Engineer: The target is an ANTAR domain-containing protein from Streptomyces. Its site is mostly helical, with nonpolar side chains alongside charged ones.

Target sequence: MSAATGFVRTSVAEECSQRRAVPPDDAAPAKGEGTADPERELLAARVEELSAEVGQLRQALETRPVIDQARGMVMALAPCDAETAWQVLVRVSQHSNVKLRNVAAALVAGAEGTPVPKPVRKNLAAALHSVRSARG

The starting design, an 82-residue minibinder: QLKKYKKRLEELYRRMEKILEKQGNPGAYKNAEFFMEFWYYELLEKKKKKKKGGESEEEIEEEVMEELIPLAEFFISILKEL

Structure prediction before any mutation:
Amino acid sequence: MSAATGFVRTSVAEECSQRRAVPPDDAAPAKGEGTADPERELLAARVEELSAEVGQLRQALETRPVIDQARGMVMALAPCDAETAWQVLVRVSQHSNVKLRNVAAALVAGAEGTPVPKPVRKNLAAALHSVRSARG
Amino acid sequence: QLKKYKKRLEELYRRMEKILEKQGNPGAYKNAEFFMEFWYYELLEKKKKKKKGGESEEEIEEEVMEELIPLAEFFISILKEL
Repeated sequence: MSAATGFVRTSVAEECSQRRAVPPDDAAPAKGEGTADPERELLAARVEELSAEVGQLRQALETRPVIDQARGMVMALAPCDAETAWQVLVRVSQHSNVKLRNVAAALVAGAEGTPVPKPVRKNLAAALHSVRSARG
Repeated sequence: QLKKYKKRLEELYRRMEKILEKQGNPGAYKNAEFFMEFWYYELLEKKKKKKKGGESEEEIEEEVMEELIPLAEFFISILKEL
């Protein structure tokens, strides 16, 4: 049973709903509209301010350096946690004699269709094999 | 077209799941799915910011889906070496 396409489309919709599914005032007192309730006005202003702050913080987190993107790829491929993924990238860098940033850039470019240089690719496979063998 | 890219991605996801199942790592499939979803949102945000108006959401989604295909193919190519 393939859930991949359904998962992708469903996960996108669910994630958007999840990020917008923080209803602040579900249990708020039912008051008439148009009344200038100071407490309600302060709460509404706080919700707007917090929403803007959350948006700014989310944008900053989503603007990630290439190394973080490559670490995410390694976490998915191994699989492994973020610390182990970093160690994989360092190991690839050391064995390939390629600087860590350039290893990461090569992996990101690989995800975009650019062939990964063979030393980086071979050492990545070797490091991933090592991680998988240690787990099991 | 959007349907064509979705069908291709579905095929690639099935192949990835099969490879990981053979390797005894079915949990890795979930991690790959989460990363593909993350990558989808990264591409979507980039295209929305570069949008000059006039492009529909469907056109942007179609471009993003097309750009996910090389990522899925890259993952499969690496997994086959493991």

How do they meet?

Analyst: All structures and binding outcomes here are computed rather than measured. The binder's second helix lays Phe35 and Trp39 around target Met73. Its third helix brings Leu71 and Phe74 to target Ala111, and Phe75, Ile78 and Leu79 to target Leu77. Binder Ser77 and Glu81 make polar contacts with target Arg121.

Engineer: Is the Phe75→Gln candidate worth synthesizing if my goal is tighter binding?

Analyst: No, it is predicted to bind far worse. Phe75, in the third helix, rests against target Met73, Ala76 and Leu77. With glutamine there is no reliable placement for the binder, plausibly because a polar amide is poorly suited to that greasy patch.

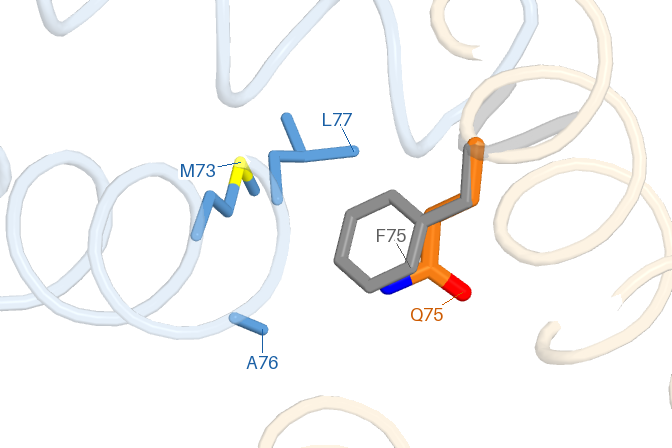
Phe75→Gln overlaid on the earlier pose, with the old side chain gray, the new one orange, and target Met73, Ala76 and Leu77 blue. Here and below, any dashes link polar atoms that lie close in one sampled model; the description keeps to bonds found in a majority of the models.

Engineer: Rate Phe75→Ile together with Glu81→Tyr.

Analyst: Very harmful, by prediction. Isoleucine stays nonpolar but lacks the broad ring that covers target Met73, Ala76 and Leu77, while tyrosine cannot keep Glu81's salt bridge to target Arg121. The binding arrangement becomes uncertain, and either substitution could be responsible.

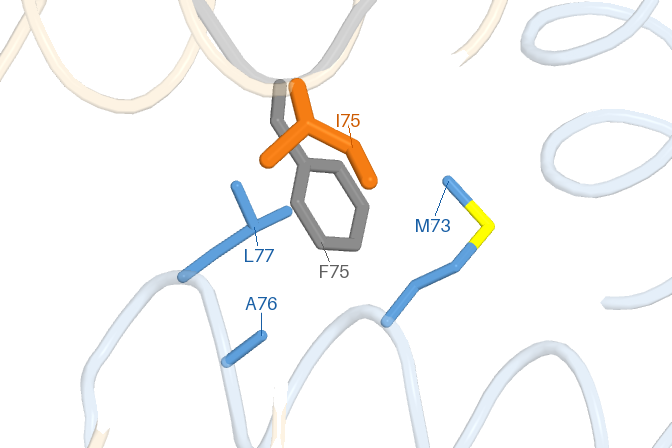
Phe75→Ile beside target Met73, Ala76 and Leu77.

Engineer: What verdict would you give Glu37→Leu?

Analyst: Unfavourable; predicted binding falls sharply. Glu37, in the second helix, has no consistent contact with the target, and the variant cannot be placed with confidence. The contacts do not explain this loss.

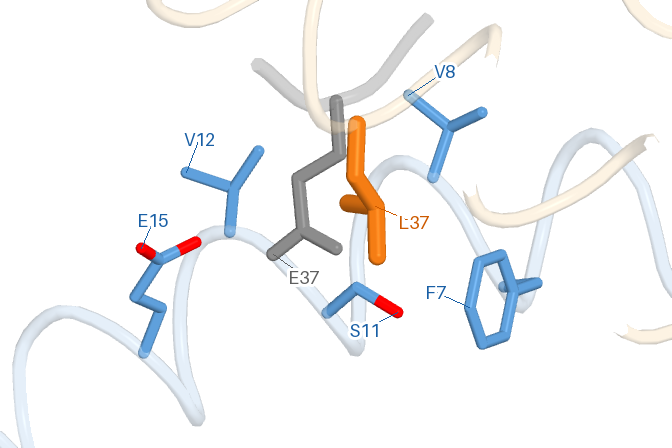
Glu37→Leu overlaid on the earlier pose, with target Phe7, Val8, Ser11, Val12 and Glu15.

Engineer: Would Phe35→Met be worth making?

Analyst: No, it is expected to bind worse. Phe35 lies over target Gly72 and Met73, whereas the methionine candidate has no dependable pose. Glycine leaves backbone exposed, and a flat, rigid ring may cover it better than a flexible chain.

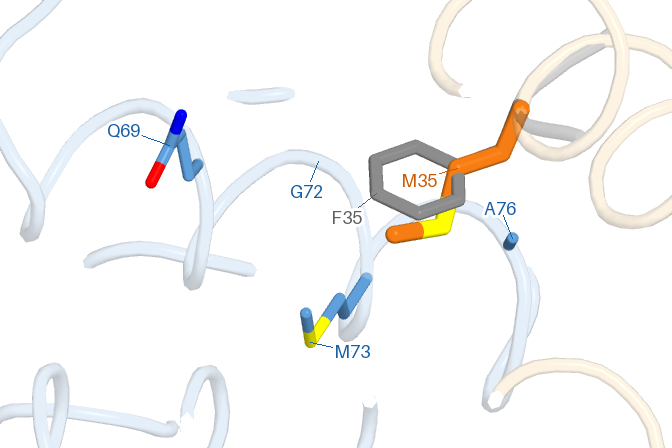
Phe35→Met overlaid on the earlier pose, with target Gln69, Gly72, Met73 and Ala76.

Engineer: How do you rate Glu37→Lys with Ile78→Glu?

Analyst: Most likely very harmful, according to the prediction. The first reverses a charge with no regular target partner. The second puts a carboxylate where Ile78 nestles against target Leu77 and Arg121. Burying that charge could be costly even near an arginine, but the pose is unresolved and the two effects cannot be separated.

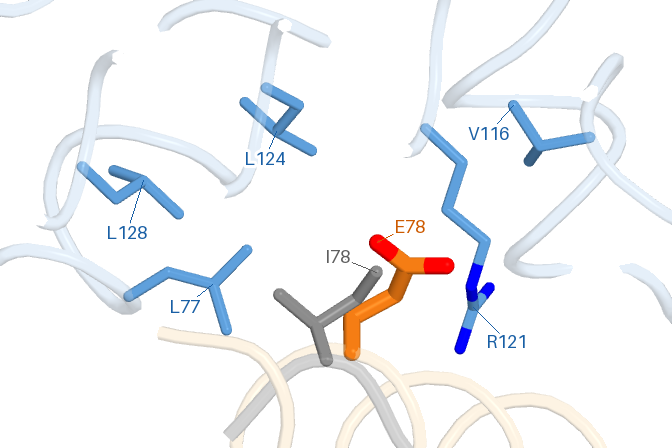
Ile78→Glu overlaid on the earlier pose, with target Leu77, Arg121 and Leu124.

Engineer: Your verdict on Leu2→Ala?

Analyst: Unfavourable; computed binding goes down. Neither side chain holds a target contact from this position at the start of the first helix, so the interface offers no explanation. The starting design remains the running best.

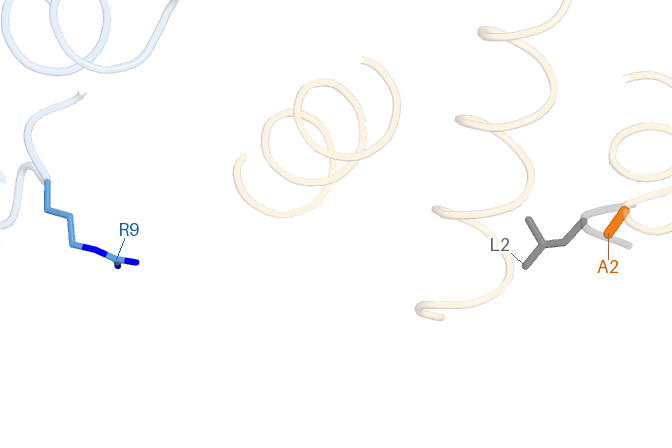
Leu2→Ala with target Arg9.

Engineer: Is Phe38→Tyr worth synthesizing?

Analyst: Yes, likely so; predicted binding improves greatly. Phe38, in the second helix, has no lasting target contact, but tyrosine settles against target Gln69. Its added hydroxyl may make the ring a better neighbour for that polar amide, although the modelled contact is packing rather than a hydrogen bond. This becomes the running best, and Tyr38 carries forward.

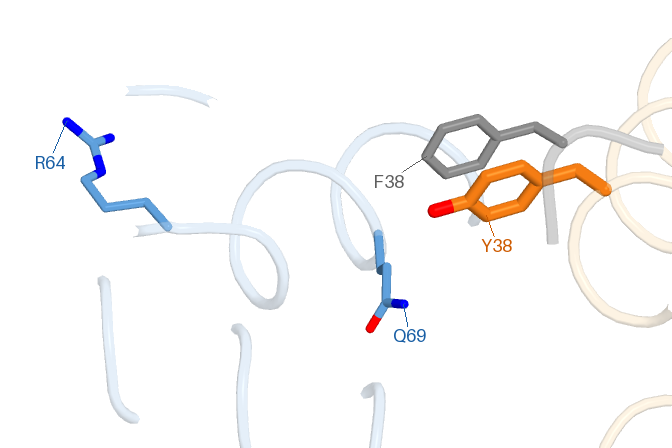
Phe38→Tyr with target Arg64 and Gln69.

Engineer: Rate Phe74→Leu on that background.

Analyst: Strongly harmful, as modelled. Phe74 reaches from the third helix across target Gly110, Ala111 and Val116. Leucine leaves the binder without a convincing placement, suggesting that a smaller hydrophobic group cannot span this surface.

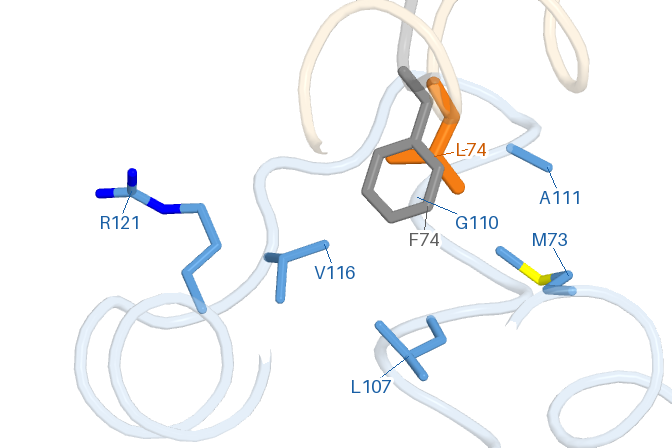
Phe74→Leu with target Gly110, Ala111 and Val116.

Engineer: What is the verdict on Glu61→Phe?

Analyst: Unfavourable; expected binding drops steeply. Glu61, in the third helix, only grazes target Met1, and the phenylalanine candidate has no trustworthy pose. So faint a contact does not account for the drop.

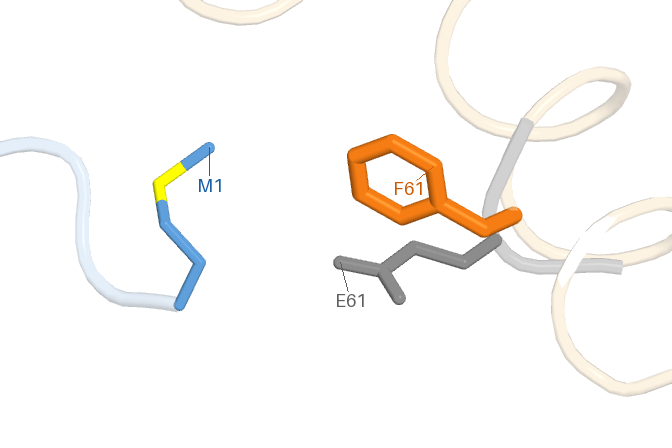
Glu61→Phe overlaid on the earlier pose, with target Met1.

Engineer: Should I make Tyr38→Trp with Phe74→Met for tighter binding?

Analyst: No, the pair is predicted to bind much worse. A bulkier ring replaces the tyrosine at target Gln69, and a flexible chain replaces the ring on target Gly110, Ala111 and Val116. No clear arrangement emerges. A need for a ring at binder position 74 would fit both this and the leucine result, but tryptophan may contribute too.

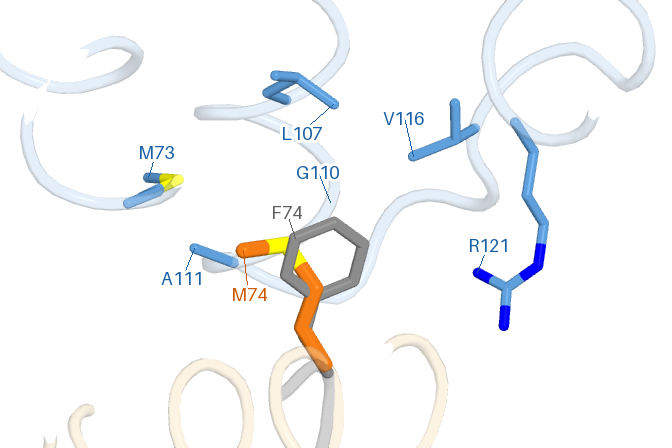
Phe74→Met overlaid on the earlier pose, with target Gly110, Ala111 and Val116.

Engineer: How would you rate Ile78→Trp?

Analyst: Very harmful, the prediction says. Tryptophan keeps isoleucine's contacts with target Leu77 and Arg121 and adds Leu124, Ala125 and Leu128. However, the binder shifts: its Ser77 loses the hydrogen bonds to target Arg121, and its Leu82 leaves target Ala125. The large ring seems to gain surface at its neighbours' expense.

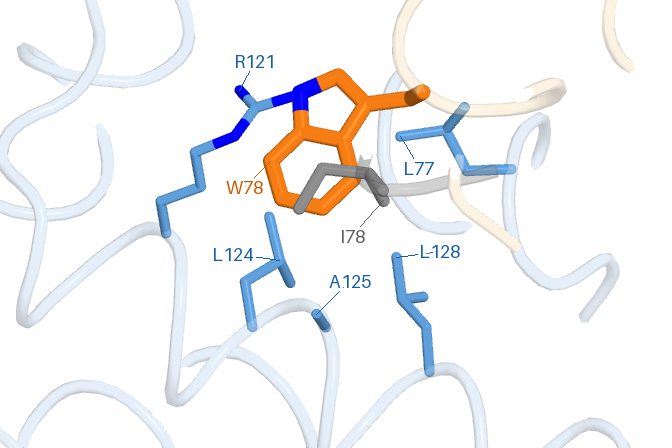
Ile78→Trp with target Leu77, Arg121, Leu124, Ala125 and Leu128.

Engineer: What verdict does Leu71→Phe get?

Analyst: Unfavourable; modelled binding goes far down. Both residues sit against target Ala111 and form a backbone-to-backbone hydrogen bond with it. Elsewhere, binder Phe74 gains target Met73, but binder Asn25, Asn31 and Pro70 lose target Pro79, Ala76 and Glu112, respectively. The extra bulk may disturb how the rest of the binder seats.

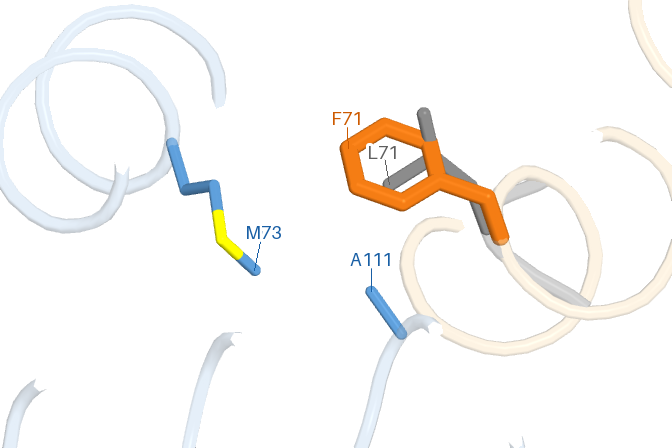
Leu71→Phe with target Met73 and Ala111.

Engineer: Is Tyr38→Leu plus Leu82→Ile worth synthesizing?

Analyst: No, expect far weaker binding. The aromatic ring at target Gln69 disappears. Meanwhile the binder's terminal residue, which lies against target Ala125, Leu128, His129 and Arg132, now branches closer to its backbone. Either shape change could spoil the fit, and the new contacts are uncertain.

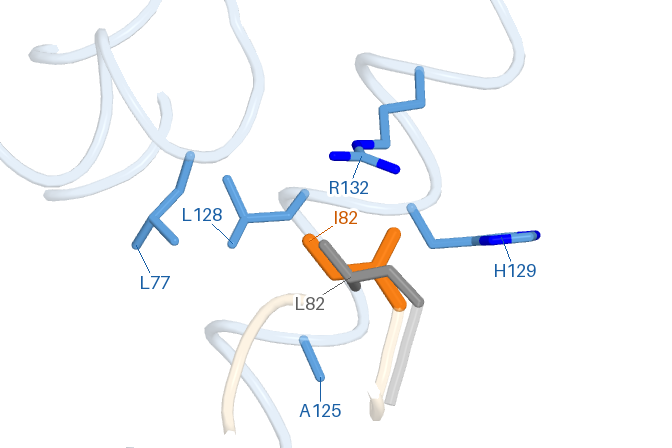
Leu82→Ile with target Ala125, Leu128, His129 and Arg132.

Engineer: Rate Phe35→Tyr.

Analyst: Severely harmful, by prediction. The ring that covers target Gly72 and Met73 gains only a hydroxyl, yet the binder no longer docks convincingly. Together with the methionine result, this suggests a snug spot for a flat, nonpolar ring. The same substitution helps at binder position 38, so the surroundings matter.

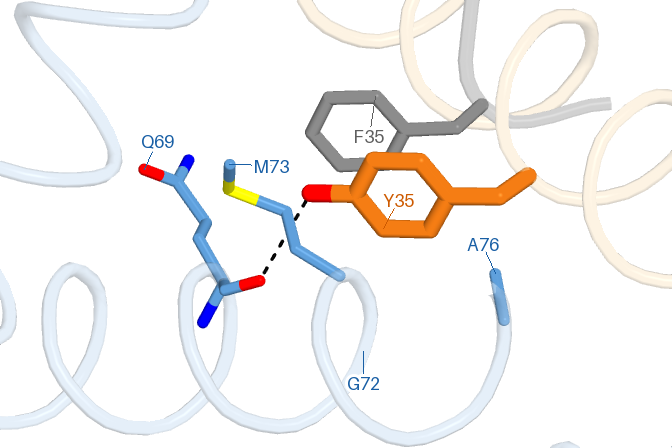
Phe35→Tyr with target Gln69, Gly72, Met73 and Ala76.

Engineer: Your verdict on Phe35→Thr with Leu79→Met?

Analyst: Unfavourable; computed binding falls a long way. Small, polar threonine replaces the ring over target Gly72 and Met73, and methionine replaces the leucine touching target Leu77. The pose is indeterminate. Losing Phe35 fits the earlier results as a cause, though the substitution at 79 may share the blame.

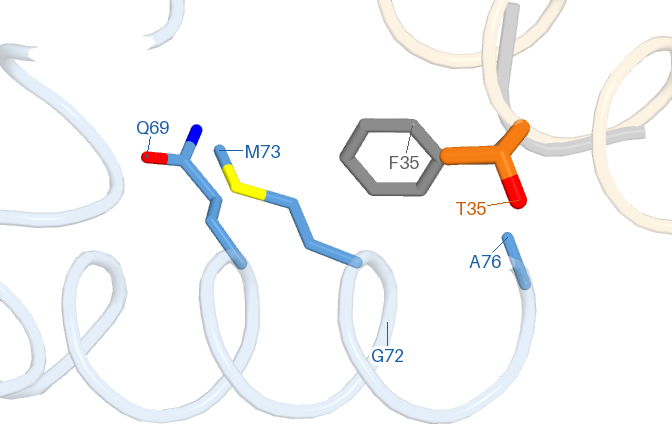
Phe35→Thr overlaid on the earlier pose, with target Gln69, Gly72, Met73 and Ala76.

Engineer: Would Leu43→Lys be worth making?

Analyst: Yes, it is predicted to bind better. Leu43, in the second helix, has no stable target partner, whereas lysine forms a salt bridge with Glu112 in a target loop. Binder Phe74 also picks up target Leu107, while binder Asn25 leaves target Pro79. The new charge pair probably drives the gain. Lys43 joins Tyr38 in the running best.

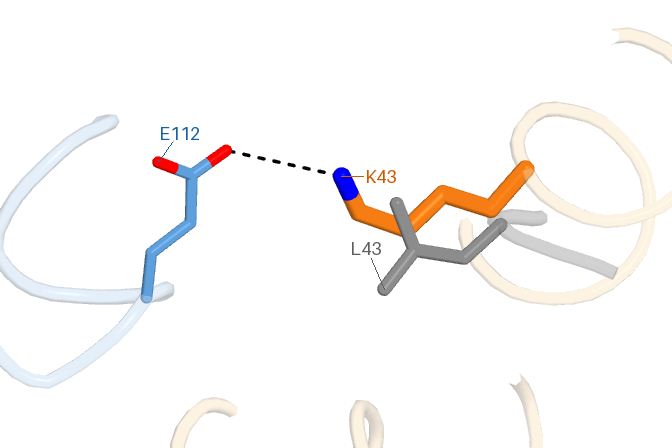
Leu43→Lys with target Glu112.

Engineer: How do you rate Lys30→Met with Leu68→Phe?

Analyst: Highly harmful, as computed. Neither Lys30 in the second helix nor Leu68 in the third keeps contact with the target, and the candidate's placement is unreliable. The contacts reveal neither the reason nor which substitution matters.

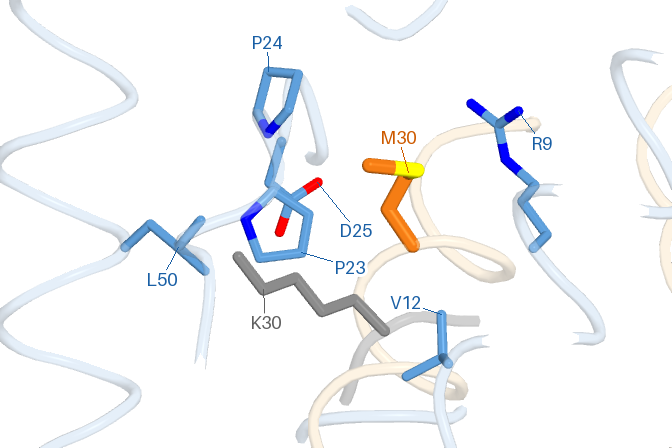
Lys30→Met with target Arg9, Val12, Pro23, Pro24, Asp25 and Leu50.

Engineer: What verdict would you give Asn25→Glu with Glu42→Leu?

Analyst: Favourable; predicted binding goes up. In the running best, Asn25 hydrogen-bonds from a binder loop to target Arg135, and glutamate turns that into a salt bridge. Glu42, in the second helix, has no persistent contact, while leucine leans on target Gln69. Charge pairing and added packing could both help, but they arrive together and the pose shifts, so neither earns sole credit. Both carry forward.

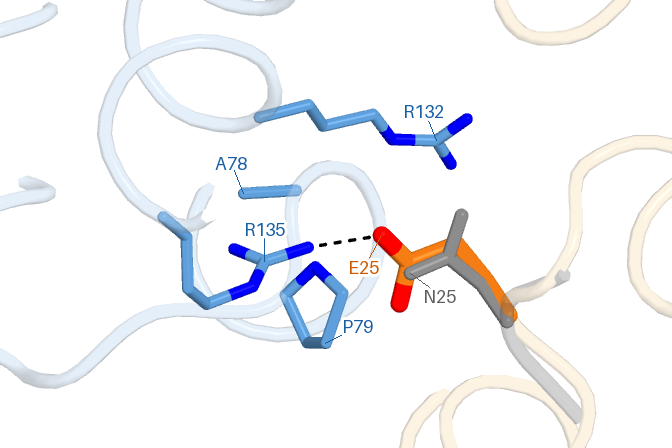
Asn25→Glu, with the old binder overlaid on the new pose, beside target Ala78, Pro79, Arg132 and Arg135.

Engineer: Which design is best overall?

Analyst: The one combining Asn25→Glu, Phe38→Tyr, Glu42→Leu and Leu43→Lys. Its interface is modelled with confidence, and it is predicted to bind far better than the start.

Its sequence: QLKKYKKRLEELYRRMEKILEKQGEPGAYKNAEFFMEYWYYLKLEKKKKKKKGGESEEEIEEEVMEELIPLAEFFISILKEL

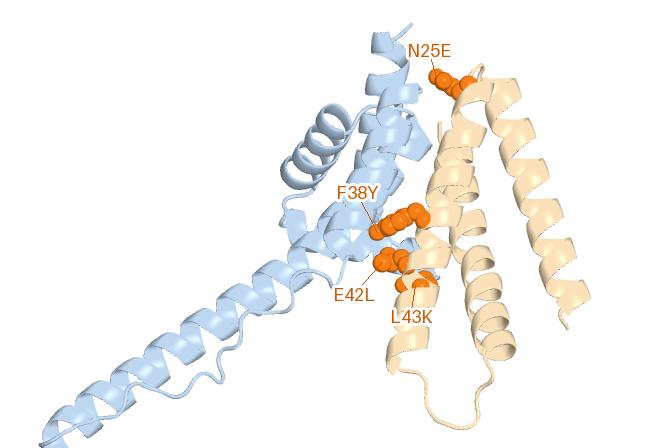
The whole final complex, with the target pale blue, the binder pale orange, and side chains that differ from the start as orange spheres.

Engineer: So what does this target want from a binder?

Analyst: The predictions favour a closely fitted nonpolar centre. That means phenylalanine at binder position 35 over target Gly72 and Met73, at 74 around target Gly110 and Ala111, and at 75 on target Met73, Ala76 and Leu77. Leu71 and Ile78 do better than the larger aromatics tried there. Binder Trp39, Leu79 and Leu82 extend the packing, and Ser77 and Glu81 hold target Arg121, though none of these is varied alone.

Around that centre, they favour complementary charges: Lys43 facing target Glu112, and Glu25 facing target Arg135, the latter supported only together with Leu42 on target Gln69. Tyrosine is favoured at 38, although its contact with target Gln69 is not among those of the final pose.

They argue against polar groups in the centre, against trading its rings for smaller or flexible chains, and against bulk that gains local contact while unseating neighbours. Positions without a steady target contact also call for care, since substitutions such as Leu2→Ala and Glu37→Leu lower predicted binding too.